Researcher: The target is a bacterial protein annotated as 3-demethylubiquinone-9 3-methyltransferase, possibly just one domain of it. Its site combines a run of strands with neighbouring loops rich in hydrophobic residues.

The target sequence is: MQIQPYLFFDGRCEEALDFYQAALGAEVTMLMRYKDAPPQPEPSTQQGCGPGQMDPEKIMHANVQIGETQIMASDGMNGGKPDFKGFSLSITAPSENEADRIFAAIGQGGKVQMALDTTFFARRFGVVTDRFGVSWMVIVPLVDIG

The starting 72-residue minibinder is: SKGSKMRIDIILNEEEKAKYLAAAEHYYHLSAEKLEELIKNGGKEKREKYAKELLKLRKDYEEFLKEYYKNQ

Predicted structure:
């Protein structure tokens, strides 16, 4: 049994995936845009008549590998208001140098909540909200936690 | 393992002080458990090193809890 986060970027998914590829080495393993969807039921609604019509270029679904973890992402929530309250994604970085790089990269265009530094429980710990509103913790444990 | 270089976990957000406590609690217990494992399974030279690290970690944790709850 597996649990995987699904993040709804409401129109900014491609920008977010490009950002995570650069910052975290994320690998998009599957990508489907609305224009790539399988044949749809007879289109009985008049195009452009209501809210909820997705831009054909927006991402309907993506599978993303980041290190050992898979996440999912899309532009599926209407209104253009991503909401990432109530959780953080925690990165266990492989080294202090990687933690320093990752924290700075993720923090570009975002807001540092707790500066990345040494604590009594970690060689590095910090908290940052990225430019999309996703909260991240970055940690290097005192000992390898396998 | 090479596949273990980076991983993502989900942690619930609270106010900044509560987030720090939650991280400290979680990673303290994980580190203490790992150090106990390393002491149990390690060679003689490394047992003393890990035991010293564990004692320091426990002391720092007790001091952290005192300070955290003293200031509320």
């Amino acid at each position: 049994m597996q649990i995987q986060p699904y993040l709804f970027f409401d129109g900014r998914c491609e920008e977010a995936l490009d950002f995570y590829q650069a910052a975290l080495g994320a690998e998009v393993t599957m990508l489907m845009r609305y224009k790539d969807a399988p044949p749809q039921p007879e289109p009985s609604t008049q195009q452009g008549c209501g809210p909820g019509q997705m831009d054909p270029e927006k991402i309907m679904h993506a599978n993303v590998q980041i290190g050992e973890t898979q996440i999912m992402a899309s532009d599926g929530m209407n209104g253009g208001k991503p909401d990432f309250k109530g959780f953080s994604l925690s990165i266990t970085a492989p080294s202090e140098n990687e933690a320093d790089r990752i924290f700075a990269a993720i923090g570009q265009g975002g807001k540092v909540q707790m500066a990345l530094d040494t604590t009594f429980f970690a060689r590095r710990f910090g908290v940052v909200t990225d430019r999309f509103g996703v909260s991240w913790m970055v940690i290097v444990p005192l000992v390898d936690i396998g | 393992s090479k596949g273990s270089k980076m991983r993502i976990d989900i942690i619930l957000n609270e106010e900044e002080k509560a987030k720090y406590l939650a991280a400290a609690e979680h990673y303290y217990h994980l580190s203490a458990e790992k150090l106990e494992e390393l002491i149990k399974n390690g060679g003689k030279e490394k047992r003393e090193k890990y035991a010293k690290e564990l004692l320091k970690l426990r002391k720092d944790y007790e001091e952290f809890l005192k300070e955290y709850y003293k200031n509320q």

How do they fit together?

Modeller: The structures, and every effect on binding, come from computation rather than measurement. The binder's strand, Arg7 to Ile11, pairs through its backbone with the target's Ser88, Ser90 and Thr92. Its first helix lies across the target's Met114, Phe121 and Phe125 and reaches Val143 and Ile145. Its second helix covers the target's Phe120.

Researcher: Each candidate is compared with the running best, initially the starting design. What does leucine 12 to valine do in the binder's strand?

Modeller: It is expected to make little difference. Leu12 only grazes the target's Gly86 and Phe87, and valine makes no lasting contact. The pose shifts, but there seems to be little here to lose.

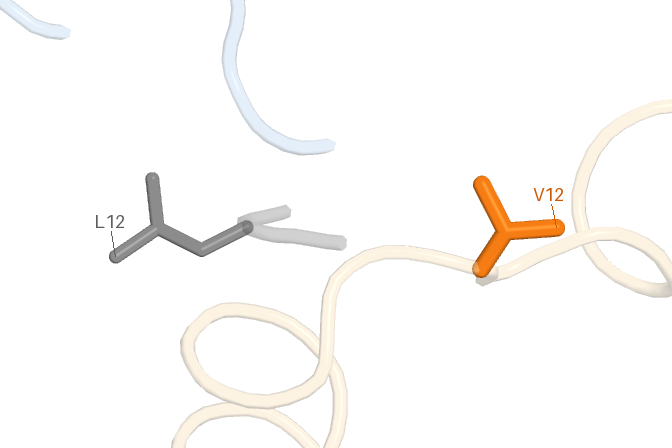
Leucine 12 to valine, old binder overlaid on the new pose, with the old side chain gray, the new orange, and no target residue (blue in these close-ups) near enough to draw. Dashes in these pictures mark polar contacts in a single prediction; the discussion ignores those that don't recur across predictions.

Researcher: And tyrosine 20 to arginine, in the first helix?

Modeller: That is expected to hurt. Tyr20 rests against the target's Met114, Thr119, Phe121 and Phe125, while arginine keeps only Met114. The binder's Tyr27 also loses the target's Phe121. A flexible, charged chain is probably a poor substitute for a ring in this largely hydrophobic patch.

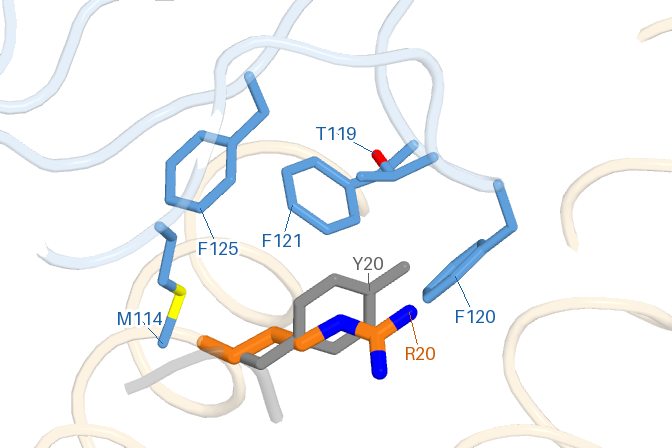
Tyrosine 20 to arginine, with target residues Met114, Thr119, Phe120, Phe121 and Phe125.

Researcher: Further along that helix, what about serine 31 to threonine?

Modeller: No real change is expected. Serine brushes the target's Phe121, Leu142 and Val143. Threonine, with its extra methyl, settles against Leu142, and the binder's Tyr27 reaches the target's Ile145, but these additions apparently count for little.

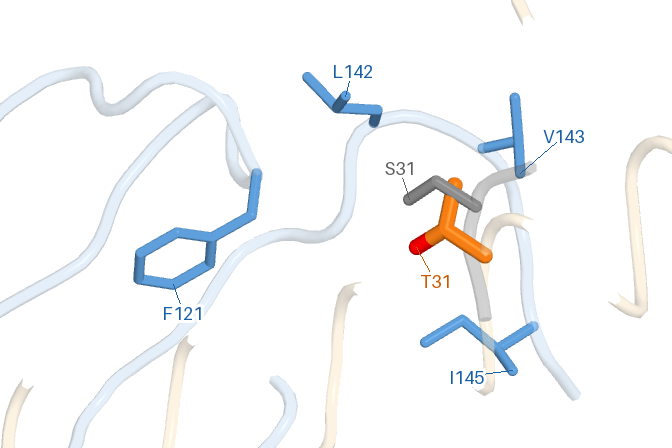
Serine 31 to threonine, with target residues Phe121, Leu142, Val143 and Ile145.

Researcher: Suppose a candidate combines aspartate 9 to tyrosine, tyrosine 28 to histidine and aspartate 60 to glutamate.

Modeller: Predicted binding stays about level. The pose moves, and strand position 9 loses its backbone hydrogen bond to the target's Ser90. In the helices, His28 skims the target's Phe121 and Glu60 leans on its Phe120, as their predecessors do. The contacts don't explain why losing that bond is tolerated.

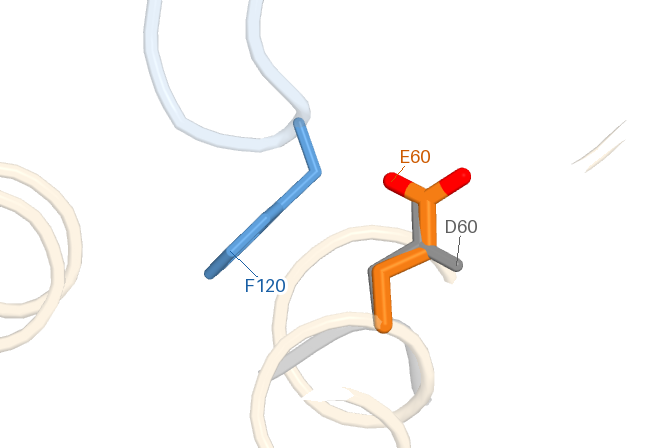
Aspartate 60 to glutamate, with the target's Phe120.

Researcher: What happens with lysine 2 to glycine, in the binder's opening loop?

Modeller: The swap is expected to be neutral, although the pose shifts. Neither residue stays in contact with the target, so removing the side chain presumably costs nothing at the interface.

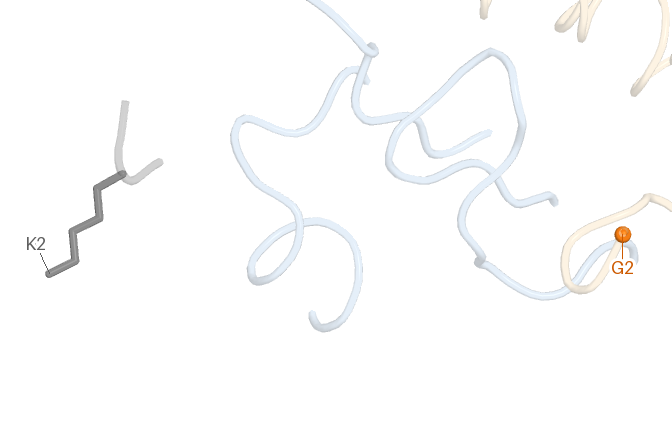
Lysine 2 to glycine, old binder overlaid on the new pose, with no target residue near enough to draw.

Researcher: How does leucine 30 to tryptophan fare in the first helix?

Modeller: It is expected neither to help nor to hurt. Both side chains lie against the target's Ile145, so the larger ring finds no new partner. Elsewhere, the binder's Lys19 gains a hydrogen bond to the target's Ser135, but it does so in several candidates with differing outcomes.

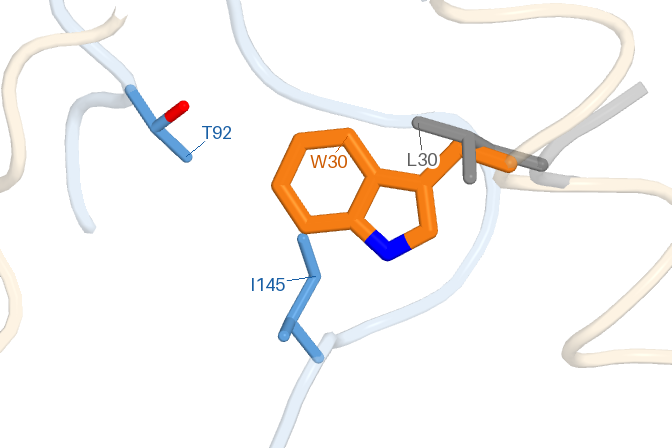
Leucine 30 to tryptophan, with target residues Thr92 and Ile145.

Researcher: And leucine 35 to glutamine, later in the same helix?

Modeller: Expect essentially the same binding. Glutamine keeps leucine's contact with the target's Val143, while the binder's Ala23 and Tyr27 pick up the target's Met137 and Ile145, respectively. The position evidently tolerates a polar tip, perhaps because glutamine's methylene groups can still do the packing.

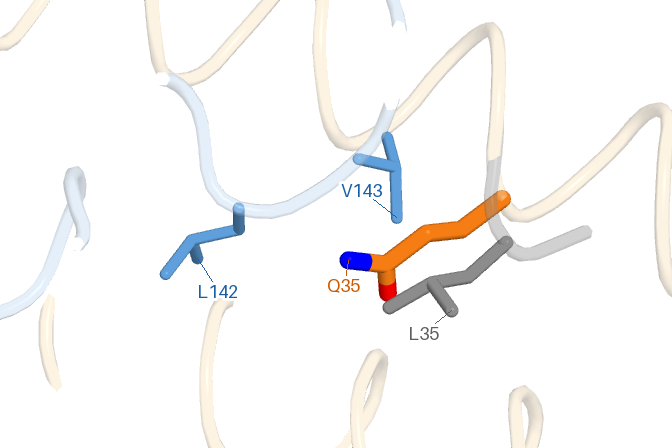
Leucine 35 to glutamine, with target residues Leu142 and Val143.

Researcher: Next door, what about lysine 34 to proline?

Modeller: Proline is expected to hurt. Lys34 lies against the target's Val143, and after the swap the binder has no reliably predicted placement. Proline lacks the backbone hydrogen that a helix needs for bonding, so a distorted first helix is a plausible cause.

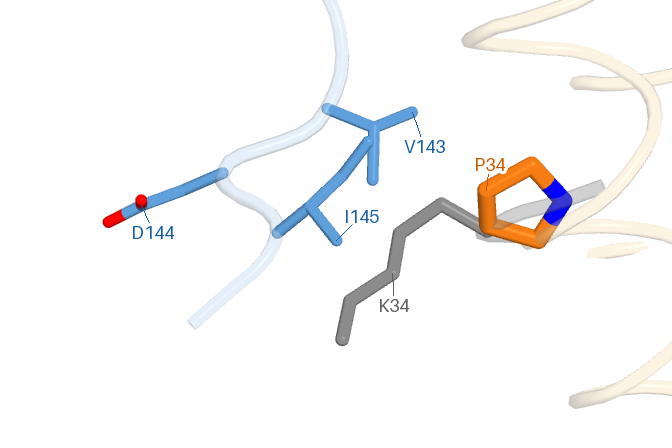
Lysine 34 to proline, with target residues Val143, Asp144 and Ile145.

Researcher: What comes of alanine 24 to glycine, midway along that helix?

Modeller: This swap is expected to hurt. Alanine's methyl nestles against the target's Phe120 and Phe121, which glycine hardly reaches. Even a tiny side chain seems to fill useful space, and glycine may also loosen the helix.

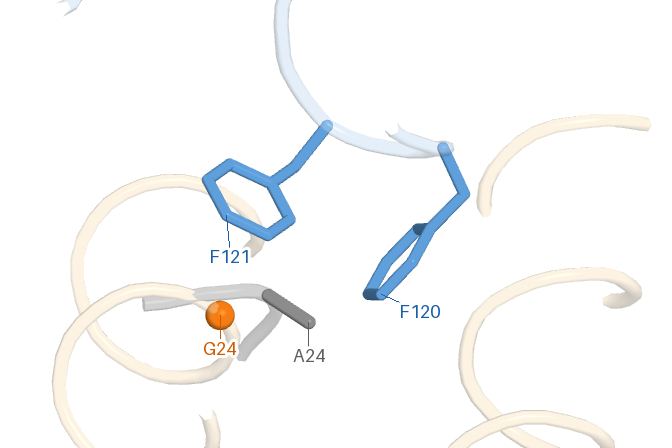
Alanine 24 to glycine, with target residues Phe120 and Phe121.

Researcher: Back at position 35, how about leucine 35 to valine?

Modeller: Valine is expected to hurt. Leucine touches the target's Val143, but this candidate's position on the target is too uncertain to read contacts from. Since glutamine is tolerated, shape may matter more than hydrophobicity: valine is shorter and branches next to the backbone, which suits helices poorly.

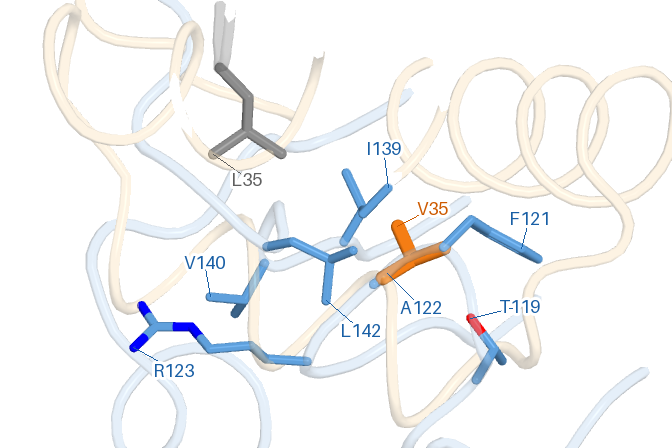
Leucine 35 to valine, overlaid on the earlier design's pose, with target residues including Phe121, Ile139, Val140 and Leu142.

Researcher: Take three helix swaps together: alanine 23 to methionine, leucine 30 to isoleucine and phenylalanine 64 to leucine.

Modeller: The combination is expected to hurt. Position 23 keeps the target's Phe125 but trades Phe121 for Met137, and the pose shifts. Ile30 still meets the target's Ile145, and Leu64 its Phe120. Methionine might crowd the interface, or leucine might cover Phe120 less well, but no single swap can be blamed.

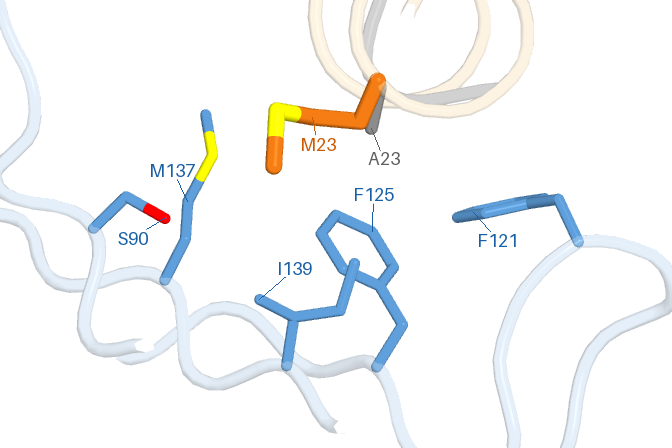
Alanine 23 to methionine, with target residues Ser90, Phe121, Phe125, Met137 and Ile139.

Researcher: What about asparagine 13 to glycine, in the loop after the strand?

Modeller: That is expected to help, and the candidate becomes the running best. Asn13 rests on the target's Phe87, whereas Gly13 forms backbone hydrogen bonds with both Gly86 and Phe87. The binder's Glu14 also reaches the target's Gly86, and Lys19 bonds to the target's Ser88 and Ser135. Glycine can adopt backbone angles that other residues find difficult, which probably lets the strand pairing extend.

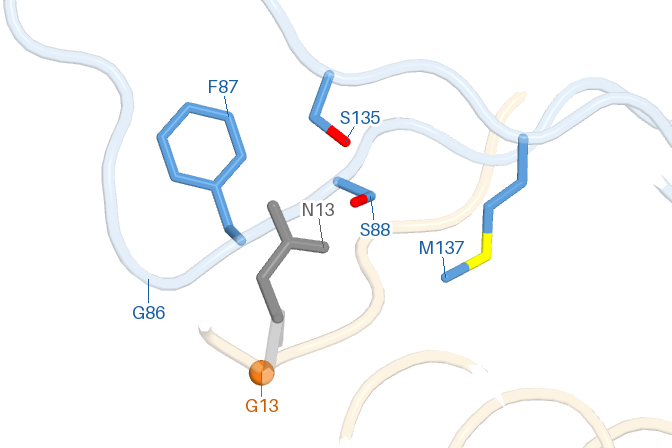
Asparagine 13 to glycine, with target residues Gly86, Phe87, Ser88, Ser135 and Met137.

Researcher: With Gly13 in place, what does glutamate 16 to isoleucine do early in the first helix?

Modeller: Isoleucine is expected to help, so it joins the running best. Glutamate touches the target's Met114, and isoleucine adds Val127. Both partners are hydrophobic, so a nonpolar side chain likely suits them better than a charge does.

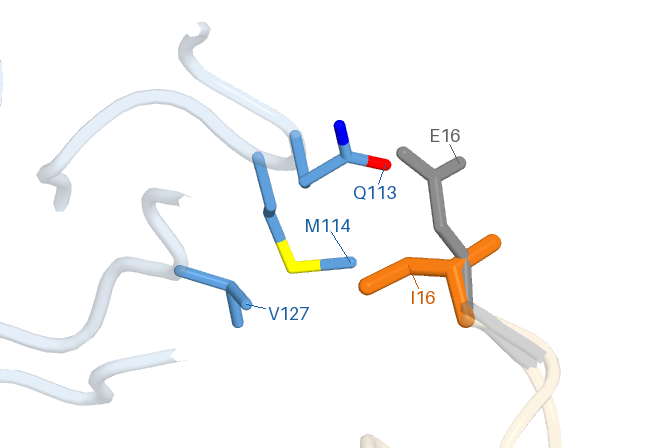
Glutamate 16 to isoleucine, with target residues Gln113, Met114 and Val127.

Researcher: One helical turn on, what about lysine 19 to glutamine?

Modeller: Little change is expected, and lysine stays. It hydrogen-bonds to the target's Ser88 and Ser135 and lies against Met137, while glutamine keeps Ser88 and touches Phe87. The binder's Gly13 loses its bond to the target's Phe87, among other losses, and its Tyr28 gains the target's Phe120. These changes may roughly cancel.

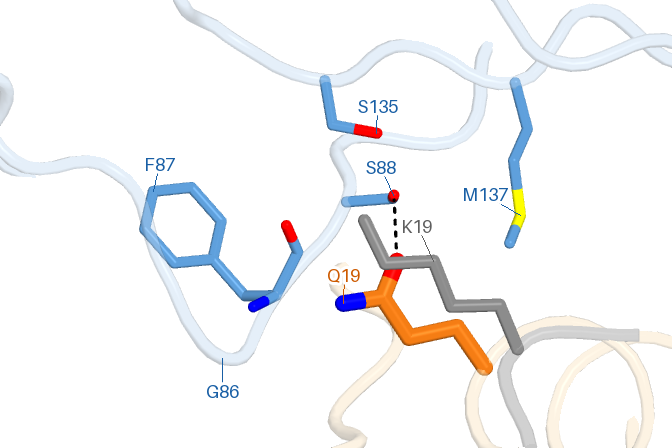
Lysine 19 to glutamine, with target residues Gly86, Phe87, Ser88, Ser135 and Met137.

Researcher: Now consider alanine 24 to valine, tyrosine 27 to tryptophan and leucine 35 to lysine, all in the first helix.

Modeller: Together they are expected to hurt badly. In the running best, Ala24 sits against the target's Phe120 and Phe121, and Leu35 against its Val143. Tyr27 bonds to the target's Ser90 while touching Phe121 and Ile139. After the swaps, no dependable binding arrangement emerges. Added bulk near Phe121 and loss of the tyrosine hydroxyl are possible causes, though neither is isolated.

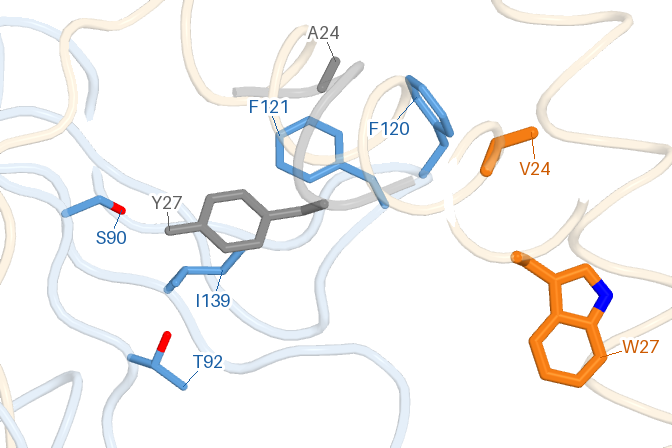
Tyrosine 27 to tryptophan and alanine 24 to valine, overlaid on the earlier design's pose, with target residues Ser90, Thr92, Phe120, Phe121 and Ile139.

Researcher: What about leucine 12 to valine, serine 31 to leucine and glutamate 48 to lysine?

Modeller: This set is expected to help, and all three enter the running best. Where Ser31 makes only glancing contact, Leu31 fits against the target's Phe121, Val143 and Ile145. The binder's Tyr27 and Leu30 also gain the target's Ile145, though its Ile8 and Leu57 lose the target's Trp136 and Leu142, respectively. Position 12 remains marginal, and position 48, in the second helix, has no steady target contact either way. Leucine filling a hydrophobic gap that threonine is too small for would make sense, but the gain belongs to the set.

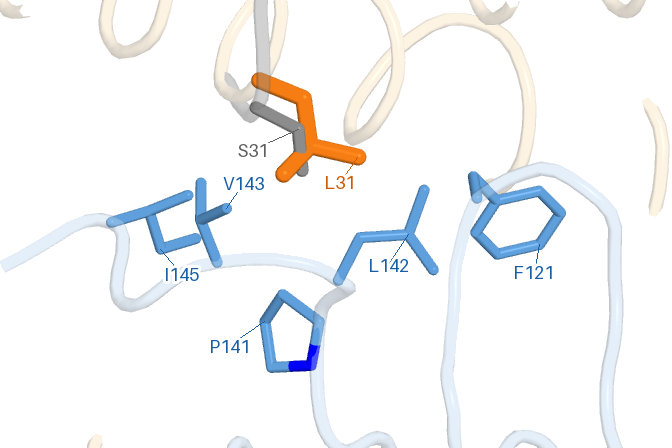
Serine 31 to leucine, with target residues Phe121, Pro141, Leu142, Val143 and Ile145.

Researcher: And isoleucine 16 to leucine?

Modeller: The two are expected to bind about equally, so isoleucine remains. Each touches the target's Gln113, Met114 and Val127, suggesting that hydrophobic bulk matters more here than branching. Elsewhere, the binder's Met6 gains the target's Leu24, and Gly13 loses its bond to the target's Phe87.

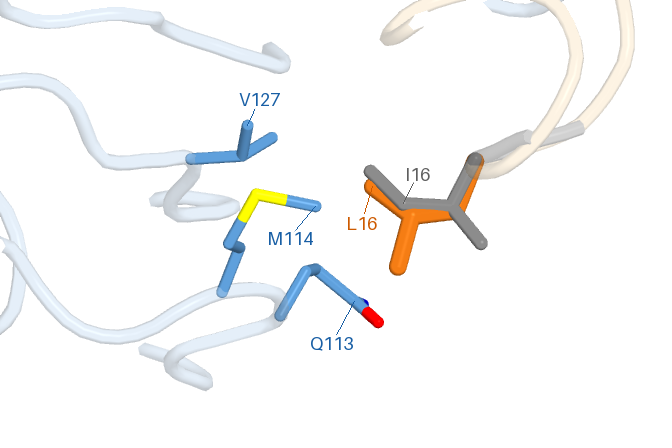
Isoleucine 16 to leucine, with target residues Gln113, Met114 and Val127.

Researcher: What does lysine 19 to glutamine do in this running best?

Modeller: Here it is expected to hurt. Lysine now bonds to the backbone of the target's Phe87 as well as to Ser88 and Ser135, and lies against Phe87 and Met137. Glutamine retains just the Ser88 bond and the packing with Phe87. The binder's Gly13 loses its Phe87 bond, and Tyr20 loses the target's Thr119. Lysine has more contacts to give up than before, which may explain why the same swap is neutral in the earlier design.

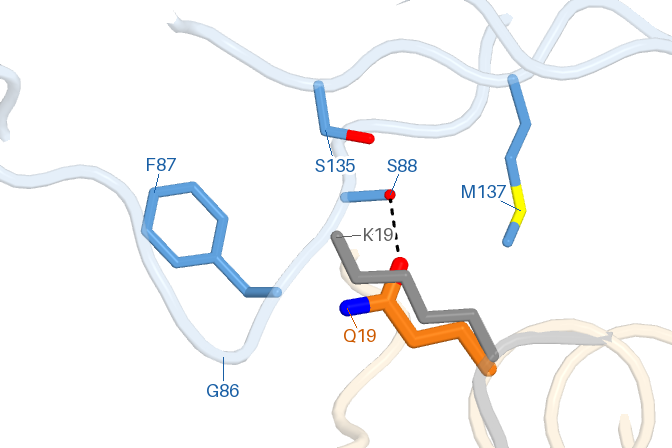
Lysine 19 to glutamine, with target residues Gly86, Phe87, Ser88, Ser135 and Met137.

Researcher: Which design is best overall?

Modeller: The one carrying Val12, Gly13, Ile16, Leu31 and Lys48. It is predicted to bind far better than the start, with a confidently modelled interface.

Its sequence is: SKGSKMRIDIIVGEEIKAKYLAAAEHYYHLLAEKLEELIKNGGKEKRKKYAKELLKLRKDYEEFLKEYYKNQ

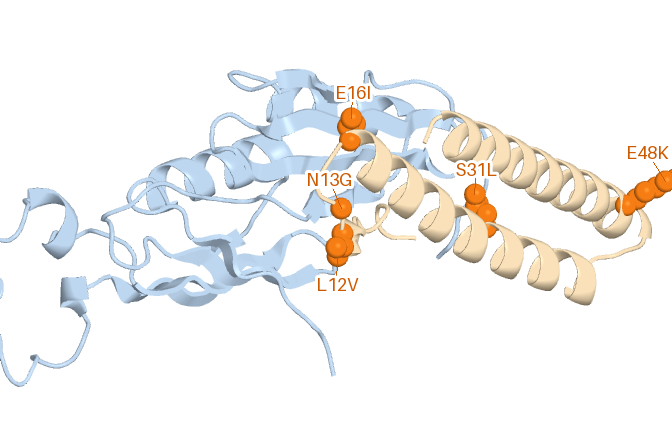
The whole final complex, with the target pale blue, the binder pale orange, and side chains that differ from the start as orange spheres.

Researcher: So what does this target want from a binder?

Modeller: The predictions favor a strand paired along the target's Ser88 to Thr92, extended by glycine at binder position 13. On the first helix, they favor isoleucine or leucine at 16 for the target's Met114 and Val127, and lysine at 19 for its Phe87, Ser88 and Ser135. Around the target's Phe120, Phe121 and Phe125, they favor tyrosine at 20 and alanine at 24. Ala23, Tyr27 and Leu31 belong to the best design too, though their individual contributions are unresolved. The second helix covers the target's Phe120 with Leu57, Asp60, Tyr61 and Phe64.

Binder positions 2, 12 and 30 look tolerant, and 35 accepts leucine or glutamine. The predictions argue against arginine at 20, glycine at 24, proline at 34, valine at 35 and, in the best design, glutamine at 19. More tentatively, they disfavor added bulk at 23, 24 and 27, where the first helix already sits close to the target's aromatic rings.